# Designing a nanobody against a PemK/MazF family toxin

A phenylalanine on one strand of this toxin lies at the centre of the modelled binding site, among isoleucines and another phenylalanine, with an arginine-bearing loop nearby. The target is a bacterial PemK/MazF family toxin from a type II toxin-antitoxin system, and the binder is a nanobody. Every structure and outcome here reflects how a predictive model sees the interface, and none comes from an experiment.

Target sequence: MNKGEVWFVEFPLEEDESKSINRPVIVLDENILGVLSVKITKHKARKEDPYDIPIIYWEEASLRLASTARVSKVTLLTKDSFIFKIGNLHPDDLSRIEDMYRKFLKDNGAI

Starting nanobody: QVQLQESGGGLVQPGGSLRLSCAASGTLFSRNYLGWYRQAPGKERELVASITNRVNTNYAESVEGRFTISRDNVKNTLYLQMNSLKPEDTAMYYCRDFWEKSWGQGTQVTVSS

This is the structural model for those sequences.
């Protein structure tokens, strides 16, 4: 799996990580521990979460609907969670999401 | 409720071809991601091929170059063209709508001399 790929995955529920729903994610990195992934949702970017990024070129990425990347919901997923590749994120969308991910890490003291 | 019905399975000699069909009802077929799984006796179901709403396809390595997944959004039908069949392809084949998490009943494919 490569950075900028969009995949359909089994994504764990926040309330109960033993349960999951199928949803698209953006791959940011793959390492021995897992696949660093950003949650995609059909809901609009929330004013209360500064890390929500609207995906401008969602059709080109084979998403079903206008979608939002929830950078605050970045998750390390196992490879077994990955079902199949949907497409690739447009470079402009990837750039905005990567910039926001770096900001998220800085704001939360990880870098 | 989505209903999926597979057909087109059968007995075929090695090197032969079959075309599987999956008729769908009760779904927004054209918007959904679809796929074919197979299950051989004593093995777990495995994803064989998938297709997105934008007709992006993925294949298991074991079938790449031999199988072709396609969809007809007018007829609400998913297809799997299987060429150069091998005995290892013997399995029950299932179609799936990944958004509805729905399965068909399956169609048996047997490749034997």
């Amino acid at each position: 799996m490569n950075k900028g790929e969009v995949w359909f995955v089994e994504f764990p529920l926040e309330e109960d990580e033993s349960k999951s729903i199928n949803r698209p994610v953006i791959v940011l990195d793959e390492n021995i521990l897992g696949v660093l992934s950003v949650k995609i949702t059909k809901h609009k970017a929330r004013k209360e979460d500064p890390y929500d990024i609207p995906i401008i070129y969602w059709e080109e990425a084979s998403l079903r609907l206008a979608s939002t990347a929830r950078v605050s919901k970045v998750t390390l997923l196992t490879k077994d969670s990955f079902i199949f590749k949907i497409g690739n994120l447009h470079p402009d969308d990837l750039s905005r999401i990567e910039d926001m991910y770096r900001k998220f890490l800085k704001d939360n003291g990880a870098i | 409720q989505v209903q999926l019905q597979e057909s087109g399975g059968g007995l075929v000699q090695p090197g032969g071809s079959l075309r599987l069909s999956c008729a769908a009802s009760g779904t927004l077929f054209s918007r959904n991601y679809l796929g074919w799984y197979r299950q051989a006796p004593g093995k777990e179901r495995e994803l064989v091929a998938s297709i997105t709403n934008r007709v992006n396809t993925n294949y298991a390595e074991s079938v790449e170059g031999r199988f072709t997944i396609s969809r007809d959004n007018v007829k609400n039908t998913l297809y799997l063209q299987m060429n150069s069949l091998k005995p290892e392809d013997t399995a029950m084949y299932y179609c799936r709508d990944f958004w509805e998490k729905s399965w068909g009943q399956g169609t048996q494919v047997t490749v034997s001399s």

Numbering runs sequentially along each chain and follows no antibody scheme. At the start, the nanobody's Y33 (CDR1) and F98 (CDR3) both rest against the target's F8 and central F84. The nanobody's CDR2 runs along target residues F84 to I86, while its N32 and W99 meet the target's loop residue R64. Each mutant is built from, and compared with, the best design so far, called the working design.

## L28→D, L34→F and T52→V

Together, L28→D and L34→F in CDR1 and T52→V in CDR2 are predicted to boost binding greatly. Only position 52 has steady contact with the target. Threonine there packs against the target's I86, while valine reaches F84 as well. Exchanging a hydroxyl for a methyl group plausibly suits these nonpolar neighbours.

Elsewhere, the nanobody's R31 gains contact with the target's R64, and its W99 with the target's P24. No single replacement can take the credit, and all three enter the working design.

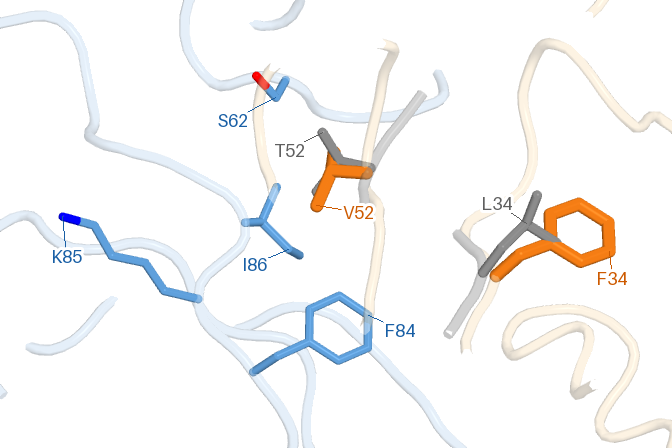
T52→V and L34→F are shown with target residues S62, F84, K85 and I86, with old side chains in gray, new ones in orange and the target's residues in blue. Each close-up shows one of several predicted models, with close polar atoms joined by dashes; the discussion ignores those that don't recur across predictions.

## N32→W

The CDR1 mutant N32→W is expected to be a much weaker binder. Asparagine makes a hydrogen bond to the target's R64, whereas with tryptophan the model cannot place the nanobody reliably. The bulky ring lacks the amide oxygen that can accept a bond from arginine, and it may also crowd the loop. N32 stays.

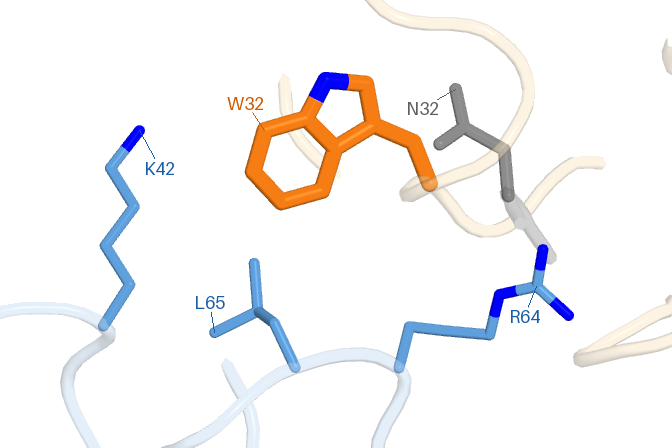
N32→W is shown with target residues K42, R64 and L65.

## F98→W

In CDR3, F98→W is predicted to diminish binding sharply. Phenylalanine sits against the target's F8, I83 and F84, but the mutant has no dependable binding geometry. Although tryptophan is also aromatic, its larger double ring may not fit the same space, so F98 is kept.

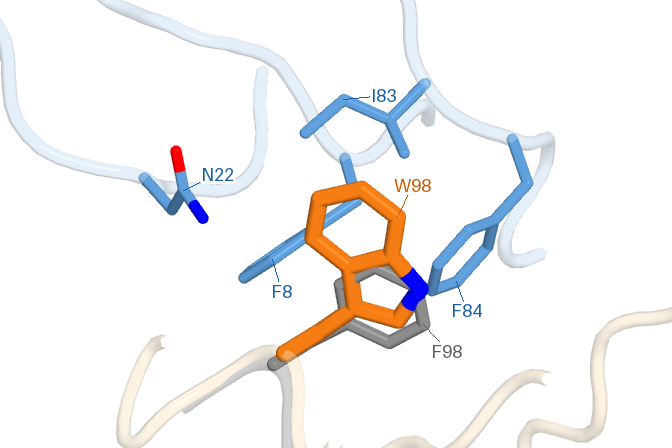
F98→W is shown with target residues F8, N22, I83 and F84.

## Y33→H, N53→T and F98→R

Combining Y33→H, N53→T and F98→R gives a mutant expected to bind far more weakly. In the working design, Y33 lies against the target's F8, F84 and I86 and hydrogen-bonds to the backbone of S62 and R64. The nanobody's N53, in CDR2, only grazes the target's S62.

The mutant's placement is uncertain. Histidine has less reach than tyrosine, and arginine brings charge to the nonpolar patch that F98 covers. Either could be responsible, and the set is dropped.

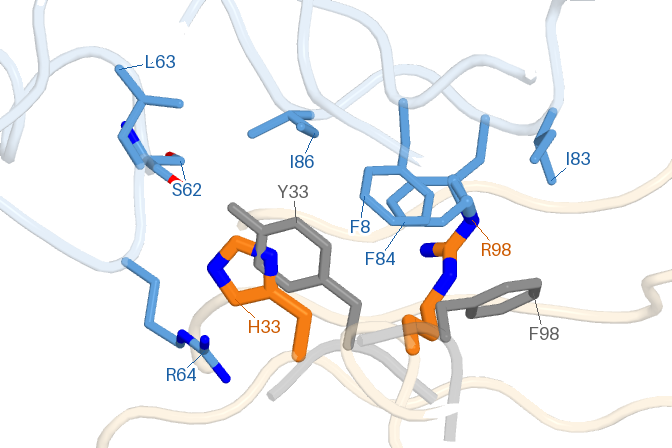
Y33→H and F98→R are shown with target residues F8, S62, L63, R64, I83, F84 and I86.

## Y33→W, N56→D and R96→I

A large loss of binding is predicted for Y33→W, N56→D and R96→I together, and no convincing complex emerges. Tryptophan lacks the hydroxyl of Y33. In CDR2, N56 hydrogen-bonds to the target's S62 and the backbone of I86, and aspartate cannot donate a bond as that amide can. R96, in CDR3, only brushes the target's N22. The lost polar groups at 33 and 56 are plausible causes, and none of the three is retained.

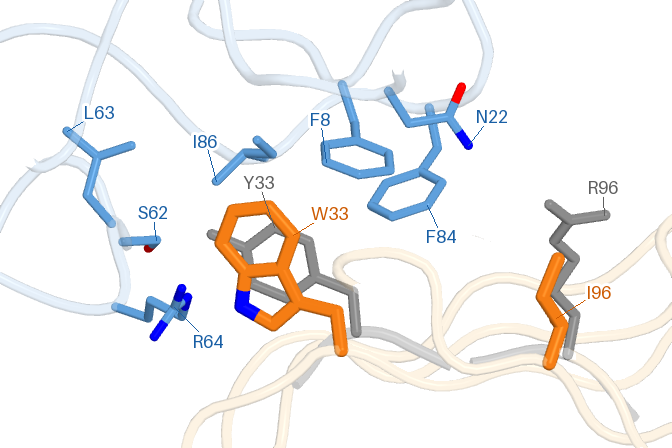
Y33→W and R96→I are shown with target residues F8, N22, S62, L63, R64, F84 and I86.

## R31→L, Y33→I and F98→N

With R31→L, Y33→I and F98→N, the nanobody is expected to be a far weaker binder. The long R31 side chain in CDR1 normally lies along the target's R64 and L65. This mutant shortens it and removes both rings that cover the target's F8 and F84, which may explain why the model finds no trustworthy arrangement. The working design is unchanged.

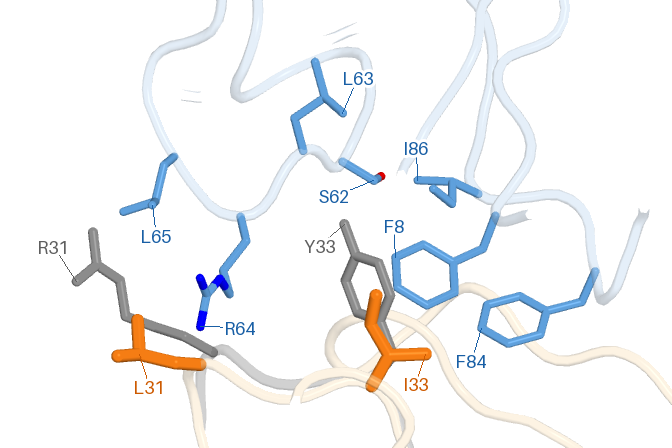
Y33→I and R31→L are shown with target residues F8, S62, L63, R64, L65, F84 and I86, with the mutant laid onto the working design's pose.

## R31→Y, V52→T and N53→R

The replacements R31→Y, V52→T and N53→R are predicted to diminish binding substantially. Tyrosine at 31 keeps the target's L65 but loses R64. Threonine at 52 touches the target's S62 and I86 and gives up F84. Arginine at 53 lies against the target's R64, bringing like charges together.

The result fits a preference for valine at 52, although the other replacements could also account for it. All three are discarded.

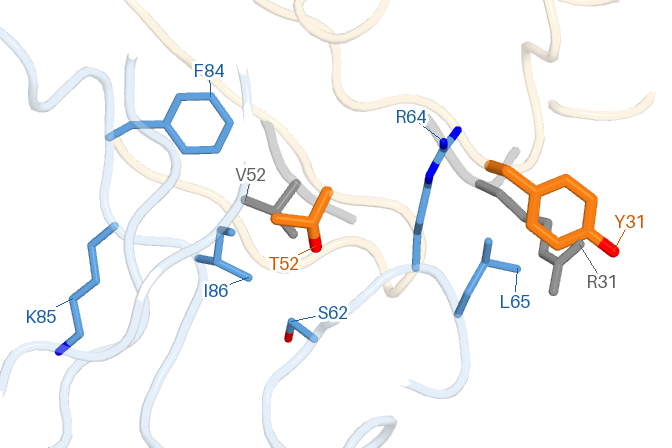
V52→T and R31→Y are shown with target residues S62, R64, L65, F84, K85 and I86.

## N58→V

On its own, N58→V in CDR2 is predicted to diminish binding markedly. Asparagine packs against the target's F84 and hydrogen-bonds to the backbone of K85. Valine makes only glancing contact with K85, and the nanobody's V52 also loses the target's I86.

Even beside a nonpolar patch, a strand's backbone offers polar groups that a valine side chain cannot pair with. The amide probably helps hold CDR2 in place, and N58 remains.

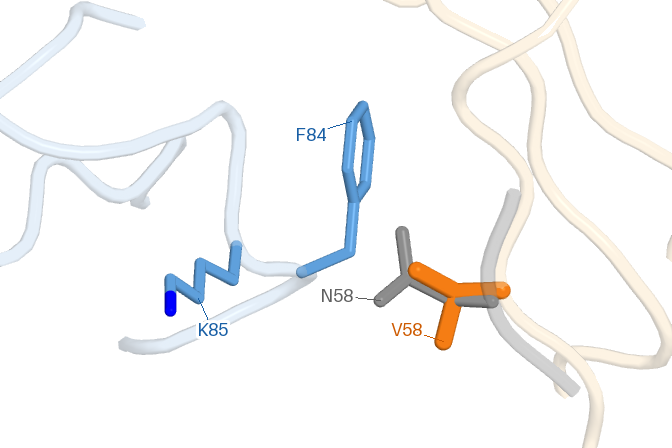
N58→V is shown with target residues F84 and K85.

## K101→Q

The CDR3 mutant K101→Q is expected to be a stronger binder. Lysine merely skims the target's S20, I21 and N22, while glutamine settles against N22 and hydrogen-bonds to its backbone. A neutral amide, able both to donate and to accept, seems better matched to this strand than a long, charged side chain.

The nanobody's N58 stops packing against the target's F84, but the overall prediction still improves. Q101 joins the working design.

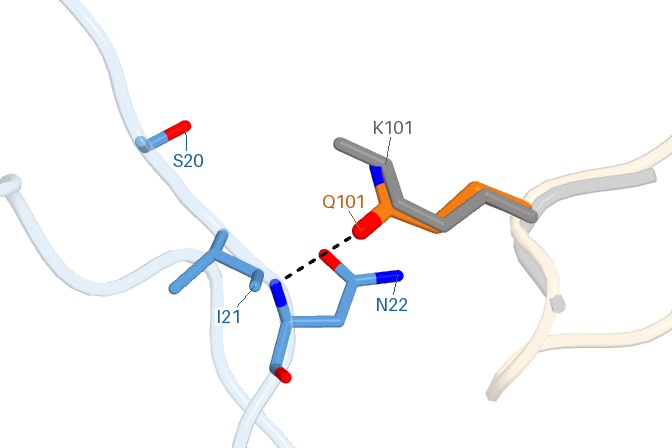
K101→Q is shown with target residues S20, I21 and N22.

## D28→Y, R31→Q and N32→Y

Three CDR1 replacements, D28→Y, R31→Q and N32→Y, are together predicted to diminish binding severely. D28 has no lasting target contact, but R31 and N32 both engage the target's R64, and R31 also meets L65. The mutant cannot be positioned with confidence. As with N32→W, a large ring displaces a small hydrogen-bonding amide, though here its effect is not isolated. The set is not kept.

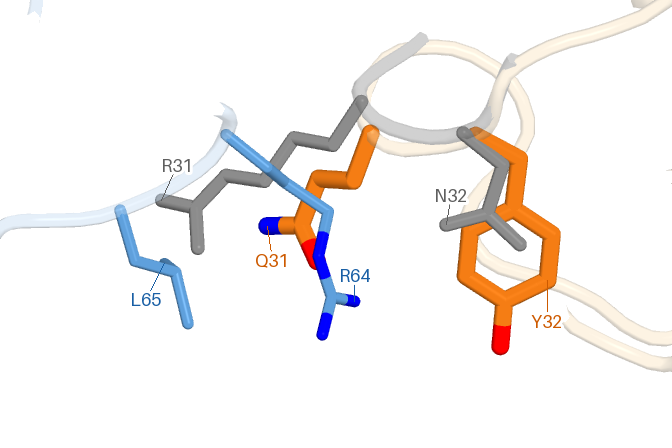
R31→Q and N32→Y are shown with target residues R64 and L65.

## V52→H

V52→H yields what is expected to be a much weaker binder, with no well-defined complex. Valine nestles against the target's F84 and I86, and histidine is both larger and more polar. Taken with the threonine variants, this suggests that the position favors a compact, nonpolar side chain. V52 stays.

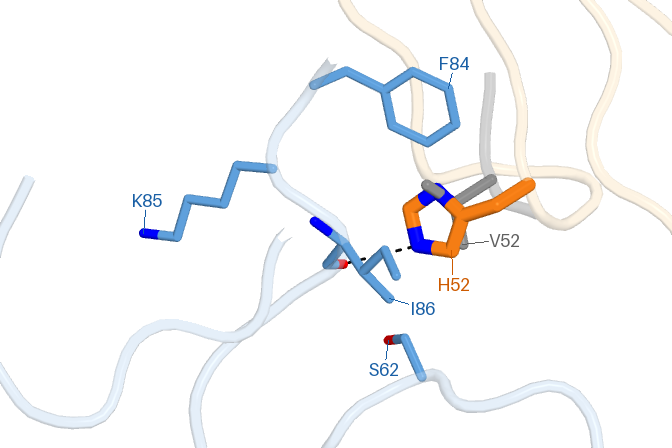
V52→H is shown with target residues S62, F84, K85 and I86.

## D28→T

The replacement D28→T is predicted to diminish binding. Neither residue touches the target consistently, so the contacts do not explain the loss. An indirect effect of charge or CDR1 shape is possible, and D28 is retained.

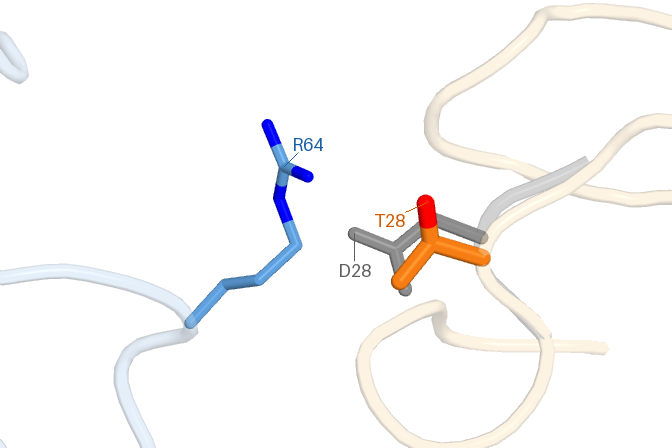
D28→T is shown with target residue R64.

## F98→G

For F98→G, the model predicts much weaker binding and settles on no clear orientation. F98 covers the target's F8, I83 and F84, and its backbone hydrogen-bonds to the target's N22. Glycine could in principle keep that bond, but it leaves nothing to fill the nonpolar patch and may loosen CDR3. The replacement is dropped.

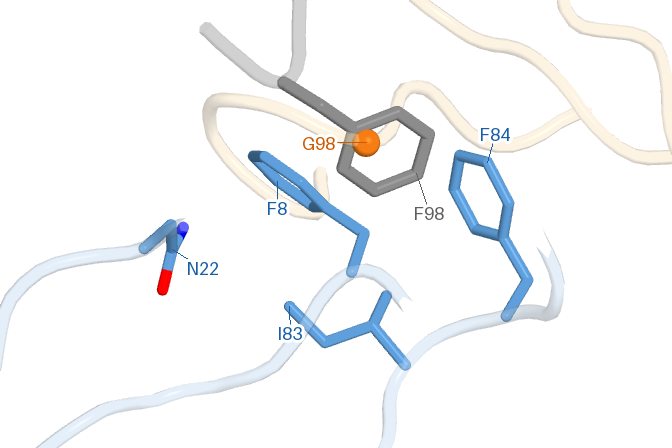
F98→G is shown with target residues F8, N22, I83 and F84.

## Y33→K, S50→V and N53→L

The mutant carrying Y33→K, S50→V and N53→L is expected to be a far weaker binder, and its docking is unresolved. Lysine substitutes a flexible, charged chain for the ring that lies on the target's F8, R64, F84 and I86. Valine adds bulk where the small S50 of CDR2 meets the target's F84, while N53 has little contact to lose. Removing tyrosine is a likely but unproven cause, and the working design stands.

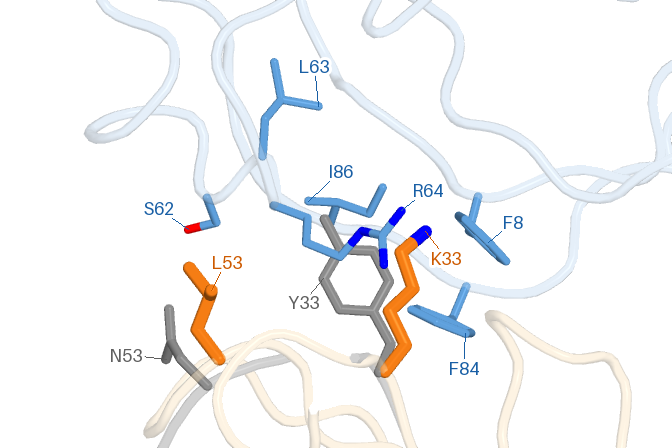
Y33→K and N53→L are shown with target residues F8, S62, L63, R64, F84 and I86, with the mutant laid onto the working design's pose.

## Y33→N

Y33→N alone is predicted to diminish binding greatly, leaving no reliable model of the complex. Asparagine can form hydrogen bonds, but it is probably too short to cover the target's F8, F84 and I86 while reaching the backbone of S62 and R64. Tyrosine does both, a combination that histidine, tryptophan, isoleucine and lysine also appear unable to match. Y33 is kept.

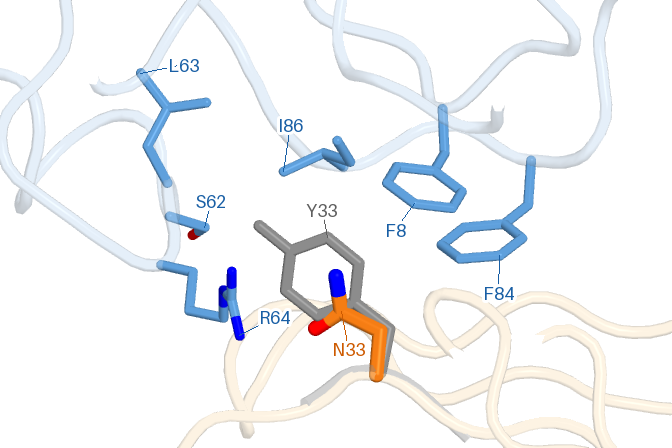
Y33→N is shown with target residues F8, S62, L63, R64, F84 and I86, with the mutant laid onto the working design's pose.

## F98→P

A steep fall in binding is predicted for F98→P, whose position on the target is uncertain. Proline cannot reach across the target's F8, I83 and F84, and it constrains the backbone that bonds to N22. Since tryptophan and glycine also fare badly alone, the size and shape of phenylalanine seem to matter. F98 remains.

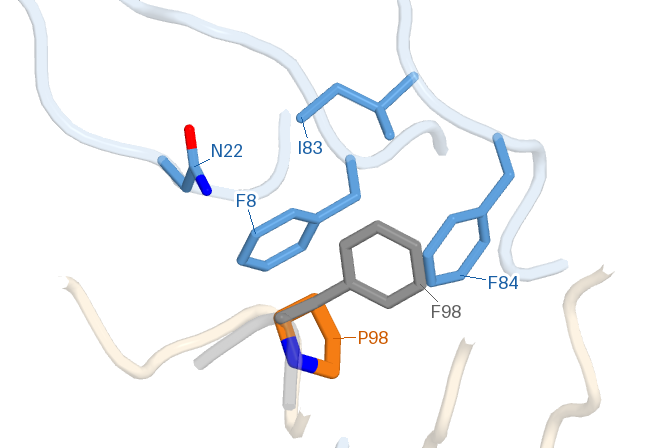
F98→P is shown with target residues F8, N22, I83 and F84.

## What this target wants from a binder

The best design carries L28→D, L34→F, T52→V and K101→Q. It is expected to be a much stronger binder than the starting nanobody, although its modelled interface is only moderately confident.

Final nanobody: QVQLQESGGGLVQPGGSLRLSCAASGTDFSRNYFGWYRQAPGKERELVASIVNRVNTNYAESVEGRFTISRDNVKNTLYLQMNSLKPEDTAMYYCRDFWEQSWGQGTQVTVSS

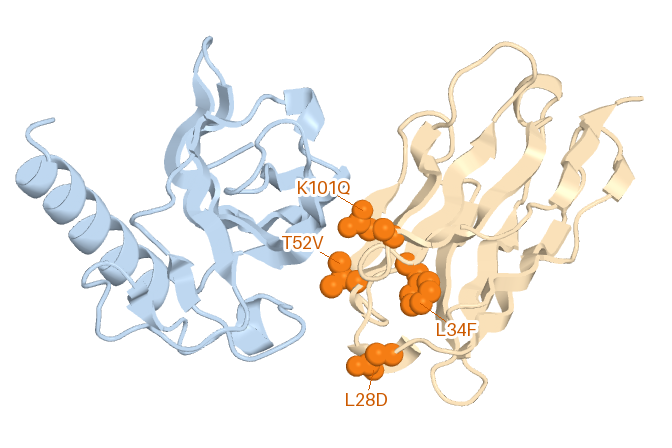
The whole final complex is shown with the target in pale blue, the nanobody in pale orange and the side chains that differ from the start as orange spheres.

The predictions favor close-fitting nonpolar cover for the target's F8, I83, F84 and I86. On the nanobody, that means tyrosine at 33, phenylalanine at 98 and a compact valine at 52. S50 and W99 add packing, although neither is tested alone.

Around that core, the predictions favor neutral amides on the binder: N32 for the target's R64, N58 for the backbone of K85 and Q101 for the backbone of N22. The nanobody's N56 and R31 also engage the target, but they are replaced only in combinations, so the evidence for them is weaker. D28 is preferred to threonine despite making no steady contact.

The changes to avoid, on these predictions, are removing or enlarging the rings at 33 and 98, putting bulky residues at 32 or 52, and trading the amide at 58 for a nonpolar side chain.